User: A phenylalanine, set with a proline between two cysteines, marks the site on this bacterial glutaredoxin domain-containing protein.

The target is: MVKLNDGSEVELELFKFDSCPFCVRVLRKIQELGVEGITLRDTMREPGANAELIERGGKRQVPCLFIDGKAMYESGDINAWLQANVAG

The starting nanobody is: QWQLVESGGGLVQAGGSLRLSCTASGRIESVEVSGWYRQTAGNEREWVAFIERGGTTDYADSVKGRFTISRDNAKNTVYLQMNSLKPEDTAVYYCARFVKQSYTPGGEHYWGQGTPVTVSS

Modelled complex:
């Protein structure tokens, strides 16, 4: 669980792989903001993760941030959400 | 349809420098990220450096301070200046262009054929 700026807590799950430039952008933002508790799912190294992403999110596309199970795609949108909700 | 052509690879002694070039032989529109990757035998292709449409750059920690990515939009070319080369930089270097803010396997991203770089001790 990750505590948001408004005091609520959500489950954050990021589907990514390490050499994806847009995934790197999100991973860099997470590090910059000091966010802890995000579950990382590696679509190239974790067996079944890519299939799970497609089933749950509807798209074979990374990065994808699940926020309490709801998929958010596009690195720009993900980073804006993180900046607004998890940074102090 | 784009064709990406890398050049500038070769054999160099440790401590030396090389400049890689990646020229697109076609109309380049909506490129969000241009980048360089490298691959050694038996390993995954790893990212080295990215340059975004707006000019922001980022580097893998292993090359930061030694490598510089730049571009010349008039020539449709992206460069990688590699200084203070080490034997561990030995790899095939690939350039890539990404036209969306997300990655889809088999989607709209383009790769060059690769240029080998060998750094001898």
């Amino acid at each position: 669980m990750v505590k948001l700026n408004d005091g609520s807590e959500v489950e954050l799950e990021l589907f990514k792989f390490d050499s994806c430039p847009f995934c790197v952008r999100v991973l860099r933002k997470i590090q910059e903001l000091g966010v802890e508790g995000i579950t990382l799912r590696d679509t190239m190294r974790e067996p079944g993760a890519n299939a799970e992403l497609i089933e749950r999110g509807g798209k074979r596309q990374v990065p994808c941030l699940f926020i309490d199970g709801k998929a958010m795609y596009e690195s720009g949108d993900i980073n804006a959400w993180l900046q607004a909700n998890v940074a102090g | 349809q784009w064709q990406l052509v890398e050049s500038g690879g070769g054999l160099v002694q440790a401590g030396g420098s090389l400049r890689l070039s990646c020229t697109a032989s076609g109309r380049i529109e909506s490129v969000e990220v241009s980048g360089w990757y490298r691959q050694t035998a038996g390993n995954e292709r790893e990212w080295v450096a990215f340059i975004e449409r707006g000019g922001t750059t980022d580097y893998a920690d292993s090359v930061k301070g030694r490598f510089t990515i730049s571009r010349d939009n008039a020539k449709n070319t992206v460069y990688l200046q590699m200084n203070s080369l080490k034997p561990e930089d030995t790899a095939v270097y690939y350039c890539a262009r990404f036209v969306k803010q997300s990655y889809t396997p088999g989607g709209e991203h383009y790769w060059g054929q690769g240029t080998p770089v060998t750094v001898s001790s």

How do they meet?

Advisor: The structures and binding effects here, however plausible, are computed rather than measured. Numbering runs sequentially along each chain. The binder's Val33, Trp47, Phe50 and Phe98 cover a helical patch formed by target Pro21, Phe22 and Val24. Acidic binder residues pair with target Arg25 and Arg28, while Tyr103 in CDR3 makes a backbone hydrogen bond with target Val62.

User: What does mutating the binder's Asp58 to Tyr do?

Advisor: Predicted affinity rises, making this the parent, the design that further mutations build on. This CDR2 position trades a salt bridge with target Arg28 for packing against Val24, Arg25 and Arg28. Binder Asp61 also loses its bridge to that arginine, so covering the helix with a ring may be worth more than those charge pairs.

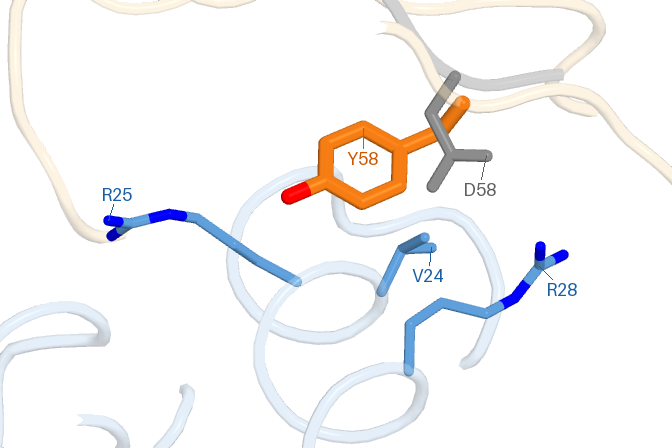
Asp58 to Tyr, with the old side chain gray, the new one orange, and target Val24, Arg25 and Arg28 blue. Each close-up shows one of several predicted models, with close polar atoms joined by dashes; the text follows the consensus of the predictions, so the two can differ.

User: What about Phe50 to Trp, Tyr58 to Leu and Phe98 to Tyr?

Advisor: The variant ranks far worse. In the parent, these rings cover the target helix from Pro21 to Arg28. The replacements may spoil that fit, but their placement is too uncertain to say how.

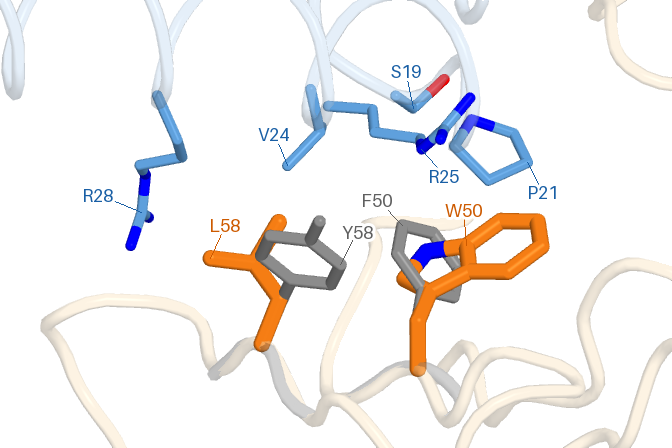
Tyr58 to Leu and Phe50 to Trp, overlaid on the parent's pose, with target Ser19, Pro21, Val24, Arg25 and Arg28.

User: And Phe50 to Tyr with Glu52 to Val?

Advisor: Predicted affinity falls sharply. The step adds a hydroxyl to the ring facing target Pro21 and Val24, and removes the acid paired with target Arg25. Either could matter, and no reliable structure emerges.

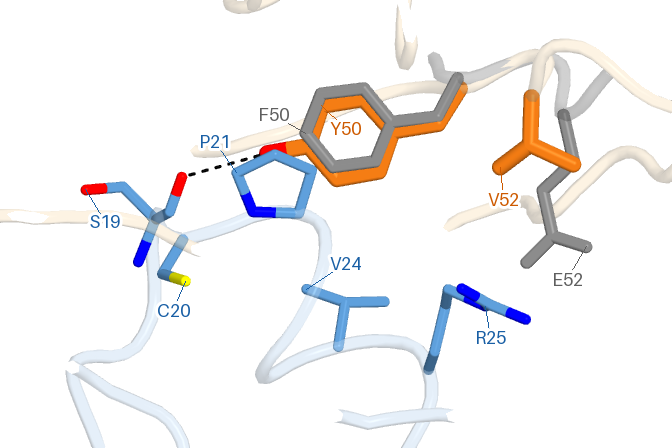
Phe50 to Tyr and Glu52 to Val, near target Pro21, Val24 and Arg25.

User: Suppose Phe50 and Phe98 both go to Trp?

Advisor: That is expected to hurt, so the parent stays. Larger rings may crowd target Pro21, which both phenylalanines touch, though there is no dependable pose to confirm it.

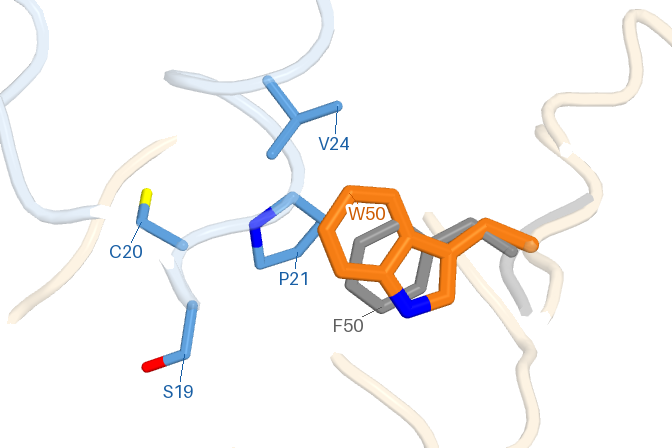
Phe50 to Trp, beside target Ser19, Cys20, Pro21 and Val24.

User: How about Val33 to Ile, Gln101 to Ser and Ser102 to Gly?

Advisor: This ranks better and becomes the parent. Ile33 in CDR1 keeps target Pro21 and Phe22 and also reaches Arg25. In CDR3, Ser101 adds a hydrogen bond to target Glu74. Gly102 gives up serine's bond to target Gln61, against which binder Thr104 now rests. The credit belongs to the set.

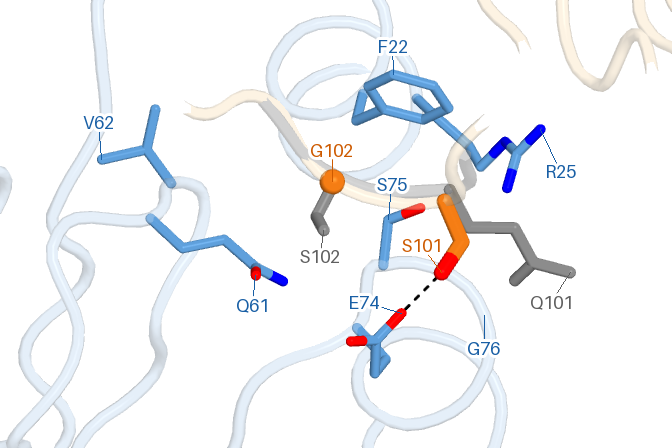
Gln101 to Ser and Ser102 to Gly, near target Gln61, Glu74 and Ser75.

User: What comes of Ile33 to Leu with Lys100 to Leu?

Advisor: The pair is predicted to be harmful. Position 33 still meets target Pro21, Phe22 and Arg25, and position 100 still only grazes Phe22, so the contacts leave the drop unexplained.

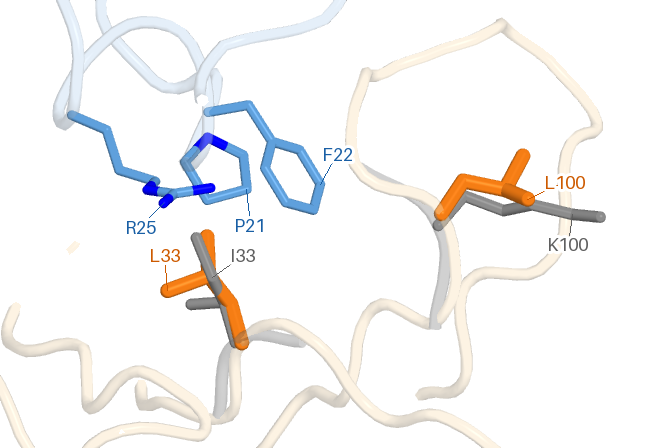
Ile33 to Leu and Lys100 to Leu, with target Pro21, Phe22 and Arg25.

User: And Gly102 to Asp?

Advisor: Predicted affinity hardly moves, and glycine stays. Aspartate fits against target Phe22, Gln61 and Pro63 and hydrogen-bonds to Ser75. However, it sits near the like charge of target Glu74, and binder Ser101 loses its backbone bond to Ser75. Gains and costs may cancel.

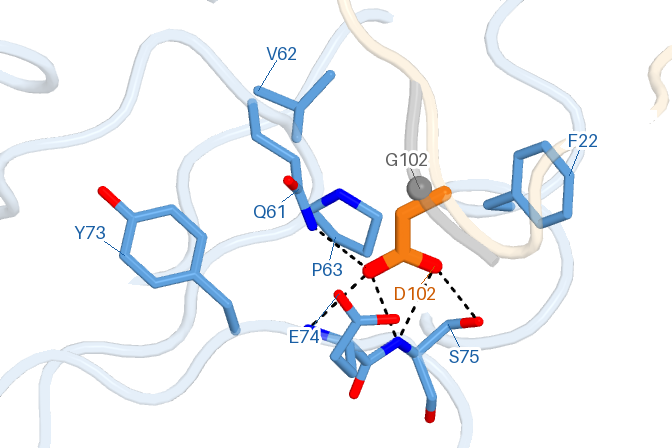
Gly102 to Asp, among target Phe22, Gln61, Pro63, Glu74 and Ser75.

User: What does Ile33 to Leu do alone?

Advisor: It ranks worse. Leucine keeps target Pro21 and Phe22 but here loses Arg25. Since the earlier leucine variant retains that contact and also suffers, isoleucine's branching may simply fit this patch better.

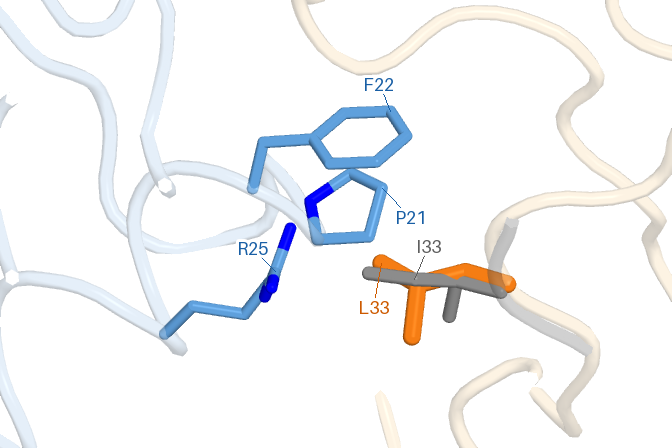
Ile33 to Leu, facing target Pro21, Phe22 and Arg25.

User: What about Tyr59 to Asp with Lys100 to Gly?

Advisor: This step is expected to help, and both mutations carry forward. Position 59 keeps its backbone bond to target Arg28, and position 100 still just brushes target Phe22. Elsewhere, binder Glu32 gains packing and a salt bridge with target Arg25. A more negative binder may suit these arginines, or glycine may let CDR3 settle differently.

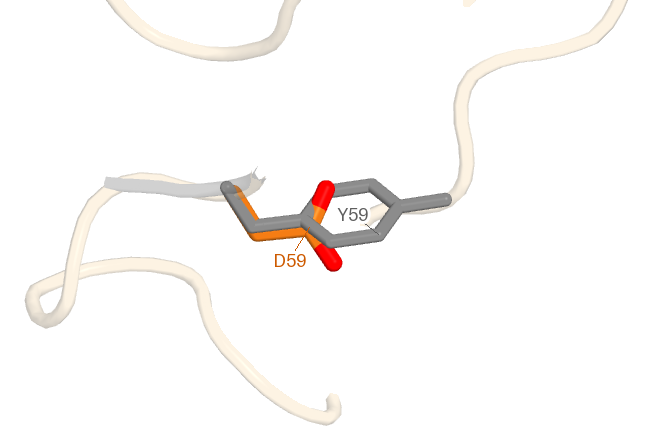
Tyr59 to Asp, with no target residue near enough to draw.

User: How does Gly102 to Gln fare?

Advisor: It ranks about level, leaving the parent unchanged. Glutamine makes hydrogen bonds to target Glu74 that glycine lacks, but binder Ser101 again loses its backbone bond to target Ser75, perhaps an even trade.

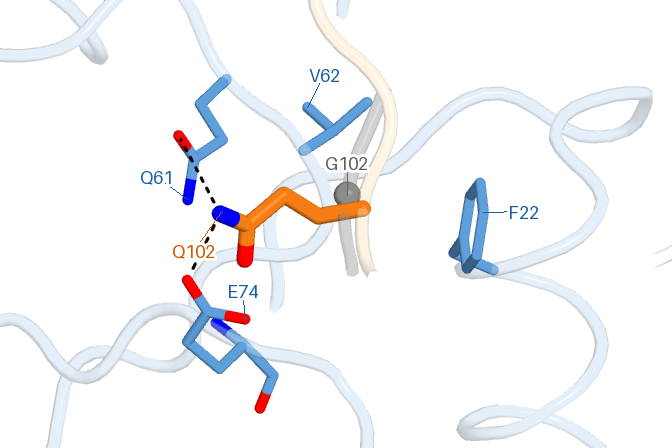
Gly102 to Gln, near target Phe22, Gln61, Val62 and Glu74.

User: And Phe50 to Ile with Gly102 to Ile?

Advisor: Predicted affinity falls. Ile50 still touches target Pro21 and Val24, and Ile102 adds packing against target Gln61 and Glu74. Isoleucine may cover the helix less well than a flat ring, but neither mutation is tested alone.

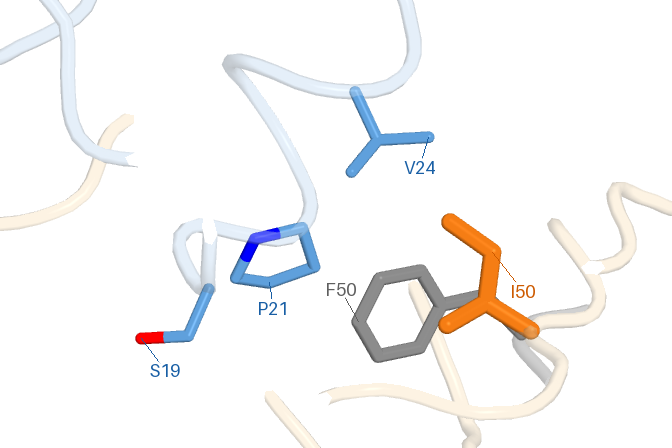
Phe50 to Ile, beside target Ser19, Pro21 and Val24.

User: What of Ile33 to Leu, Glu52 to Asp and Ser101 to Arg?

Advisor: Together they are expected to hurt. Asp52 keeps the salt bridge to target Arg25, and Arg101 forms one with target Glu74. Yet the backbone bonds from binder positions 101 and 59 to target Ser75 and Arg28 disappear. Leu33 is already unfavorable alone, so the others' share is unclear.

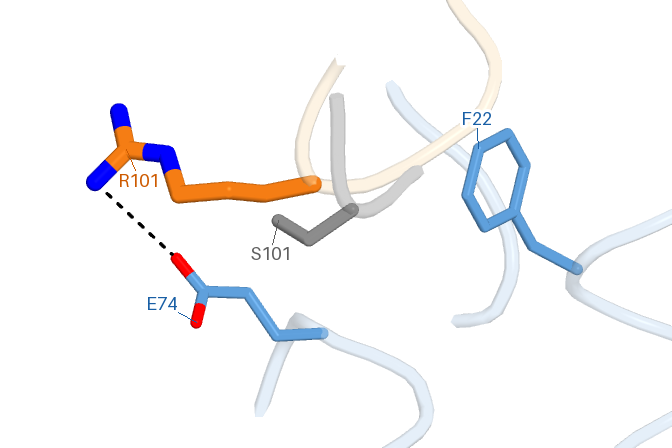
Ser101 to Arg, with target Phe22 and Glu74.

User: Suppose Gly100 goes to Trp?

Advisor: The design ranks worse. Despite its bulk, tryptophan only skims target Phe22, as glycine does, and binder Glu32 loses its hold on target Arg25. The cost may therefore be indirect.

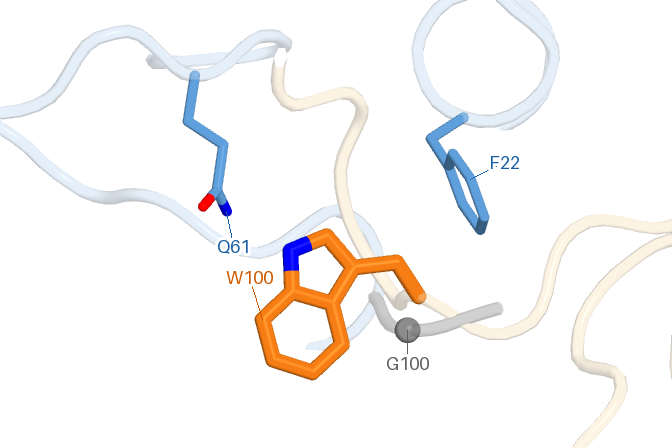
Gly100 to Trp, near target Phe22 and Gln61.

User: What about Asp59 to Trp with Phe98 to Ile?

Advisor: That is predicted to be very harmful. Trp59 keeps the backbone bond to target Arg28, and Ile98 still meets target Pro21 and Phe22. However, binder Tyr58 leaves target Val24 and binder Ser101 loses target Ser75, suggesting a wider disturbance.

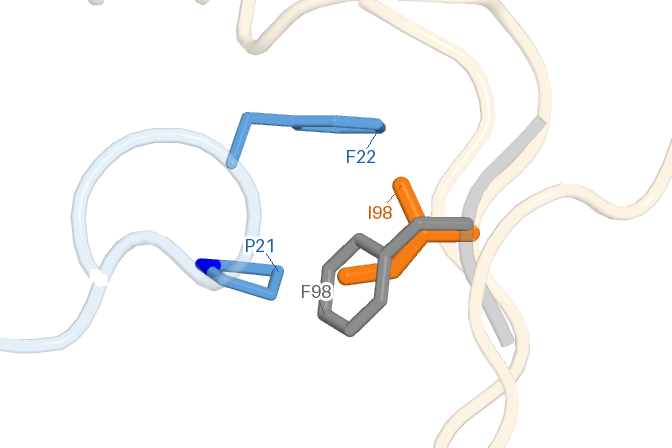
Phe98 to Ile, facing target Pro21 and Phe22.

User: And Ser101 to Gln?

Advisor: Predicted affinity rises, so the parent takes back its starting residue here. Glutamine trades serine's hydrogen bond to target Glu74 for packing, and bonds to target Arg25, Ser75 and the Gly76 backbone. In this version of the loop, its long, neutral side chain seems able to link those neighboring helices.

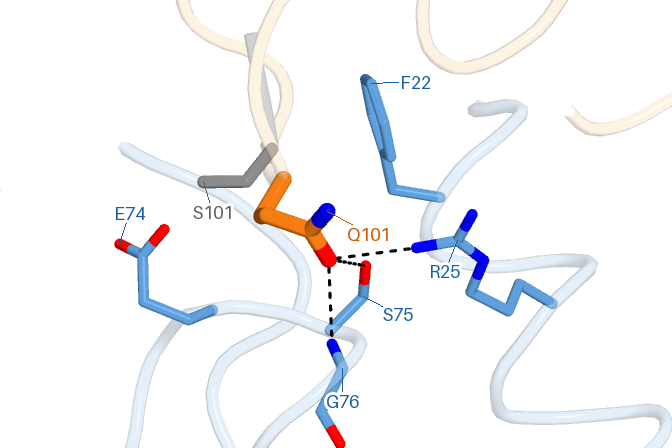
Ser101 to Gln, among target Arg25, Glu74, Ser75 and Gly76.

User: What does Glu32 to Ala do?

Advisor: It is expected to hurt. Alanine still touches target Phe22 but loses the packing and salt bridge with target Arg25, which suggests that this CDR1 position benefits from glutamate's reach and charge.

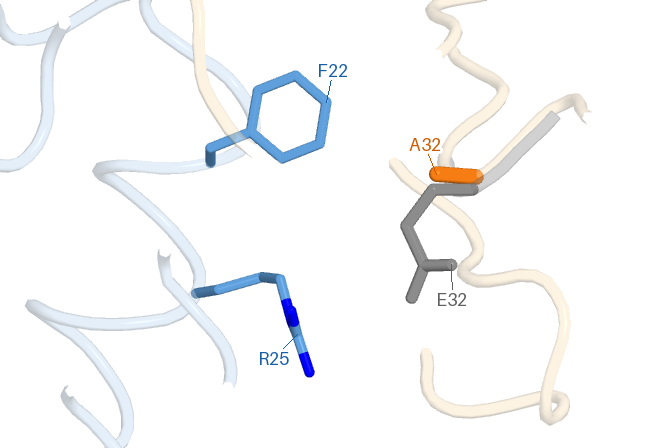
Glu32 to Ala, beside target Phe22 and Arg25.

User: How about Phe98 to Leu?

Advisor: Predicted affinity falls steeply. Leucine still contacts target Pro21 and Phe22, while binder Tyr58 again slips off target Val24. Aromatic rings stack well against proline and phenylalanine, so being nonpolar is probably not enough here.

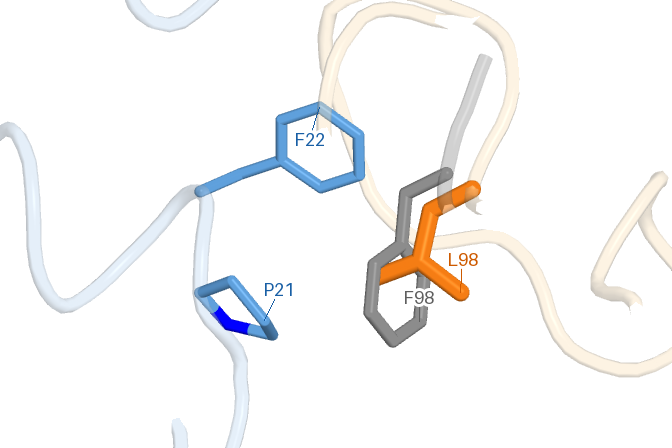
Phe98 to Leu, against target Pro21 and Phe22.

User: And Gly100 to Lys, Gly102 to Phe and Tyr103 to Phe?

Advisor: This ranks far worse. Lys100 scarcely reaches the target, and Phe102 adds packing against target Gln61 and Glu74. Phe103 keeps the backbone bond to target Val62 but shifts its packing from there to Cys20. Binder Glu32 and Gln101 each lose a contact with target Arg25. The loop may be distorted, though no single mutation can be blamed.

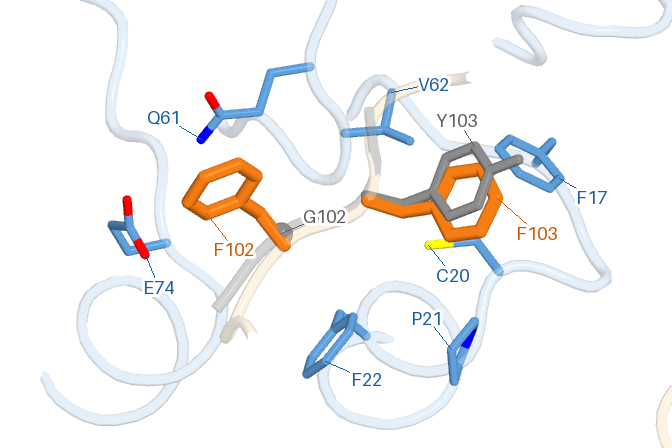
Tyr103 to Phe and Gly102 to Phe, with target Phe17, Cys20, Gln61, Val62 and Glu74.

User: Which design ranks best overall?

Advisor: The parent carrying Val33 to Ile, Asp58 to Tyr, Tyr59 to Asp, Lys100 to Gly and Ser102 to Gly. It ranks far better than the start, and its interface is modelled with confidence.

Its sequence is: QWQLVESGGGLVQAGGSLRLSCTASGRIESVEISGWYRQTAGNEREWVAFIERGGTTYDADSVKGRFTISRDNAKNTVYLQMNSLKPEDTAVYYCARFVGQGYTPGGEHYWGQGTPVTVSS

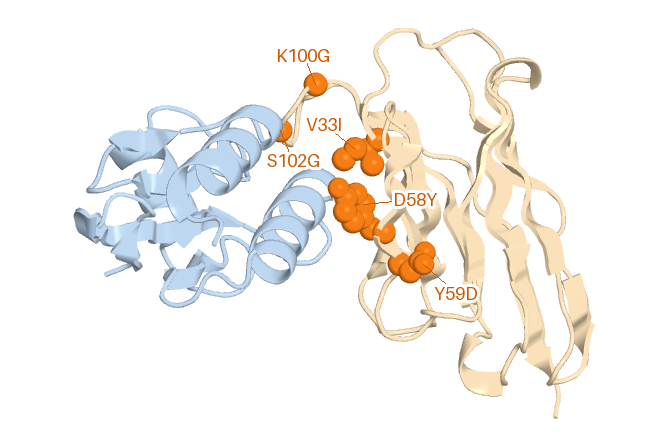
The final complex, with the target pale blue, the binder pale orange, and side chains that differ from the start as orange spheres.

User: What does this target want from a binder?

Advisor: The predictions favor a closely fitted nonpolar cover for target Pro21, Phe22 and Val24, made of binder Phe98, Ile33, Tyr58 and Phe50, though Phe50 is only changed in combinations. Around it, they favor acids at binder positions 32 and 52 for target Arg25, and Gln101 for hydrogen bonds around target Ser75. Binder Asp59 and Tyr103 supply backbone bonds to target Arg28 and Val62.

Glycine suits binder positions 100 and 102, although Asp or Gln at 102 is predicted to be harmless. The predictions argue against leucine at 33, alanine at 32, tryptophan at 100 and, above all, an aliphatic side chain at 98, even one that touches the same target residues as the ring.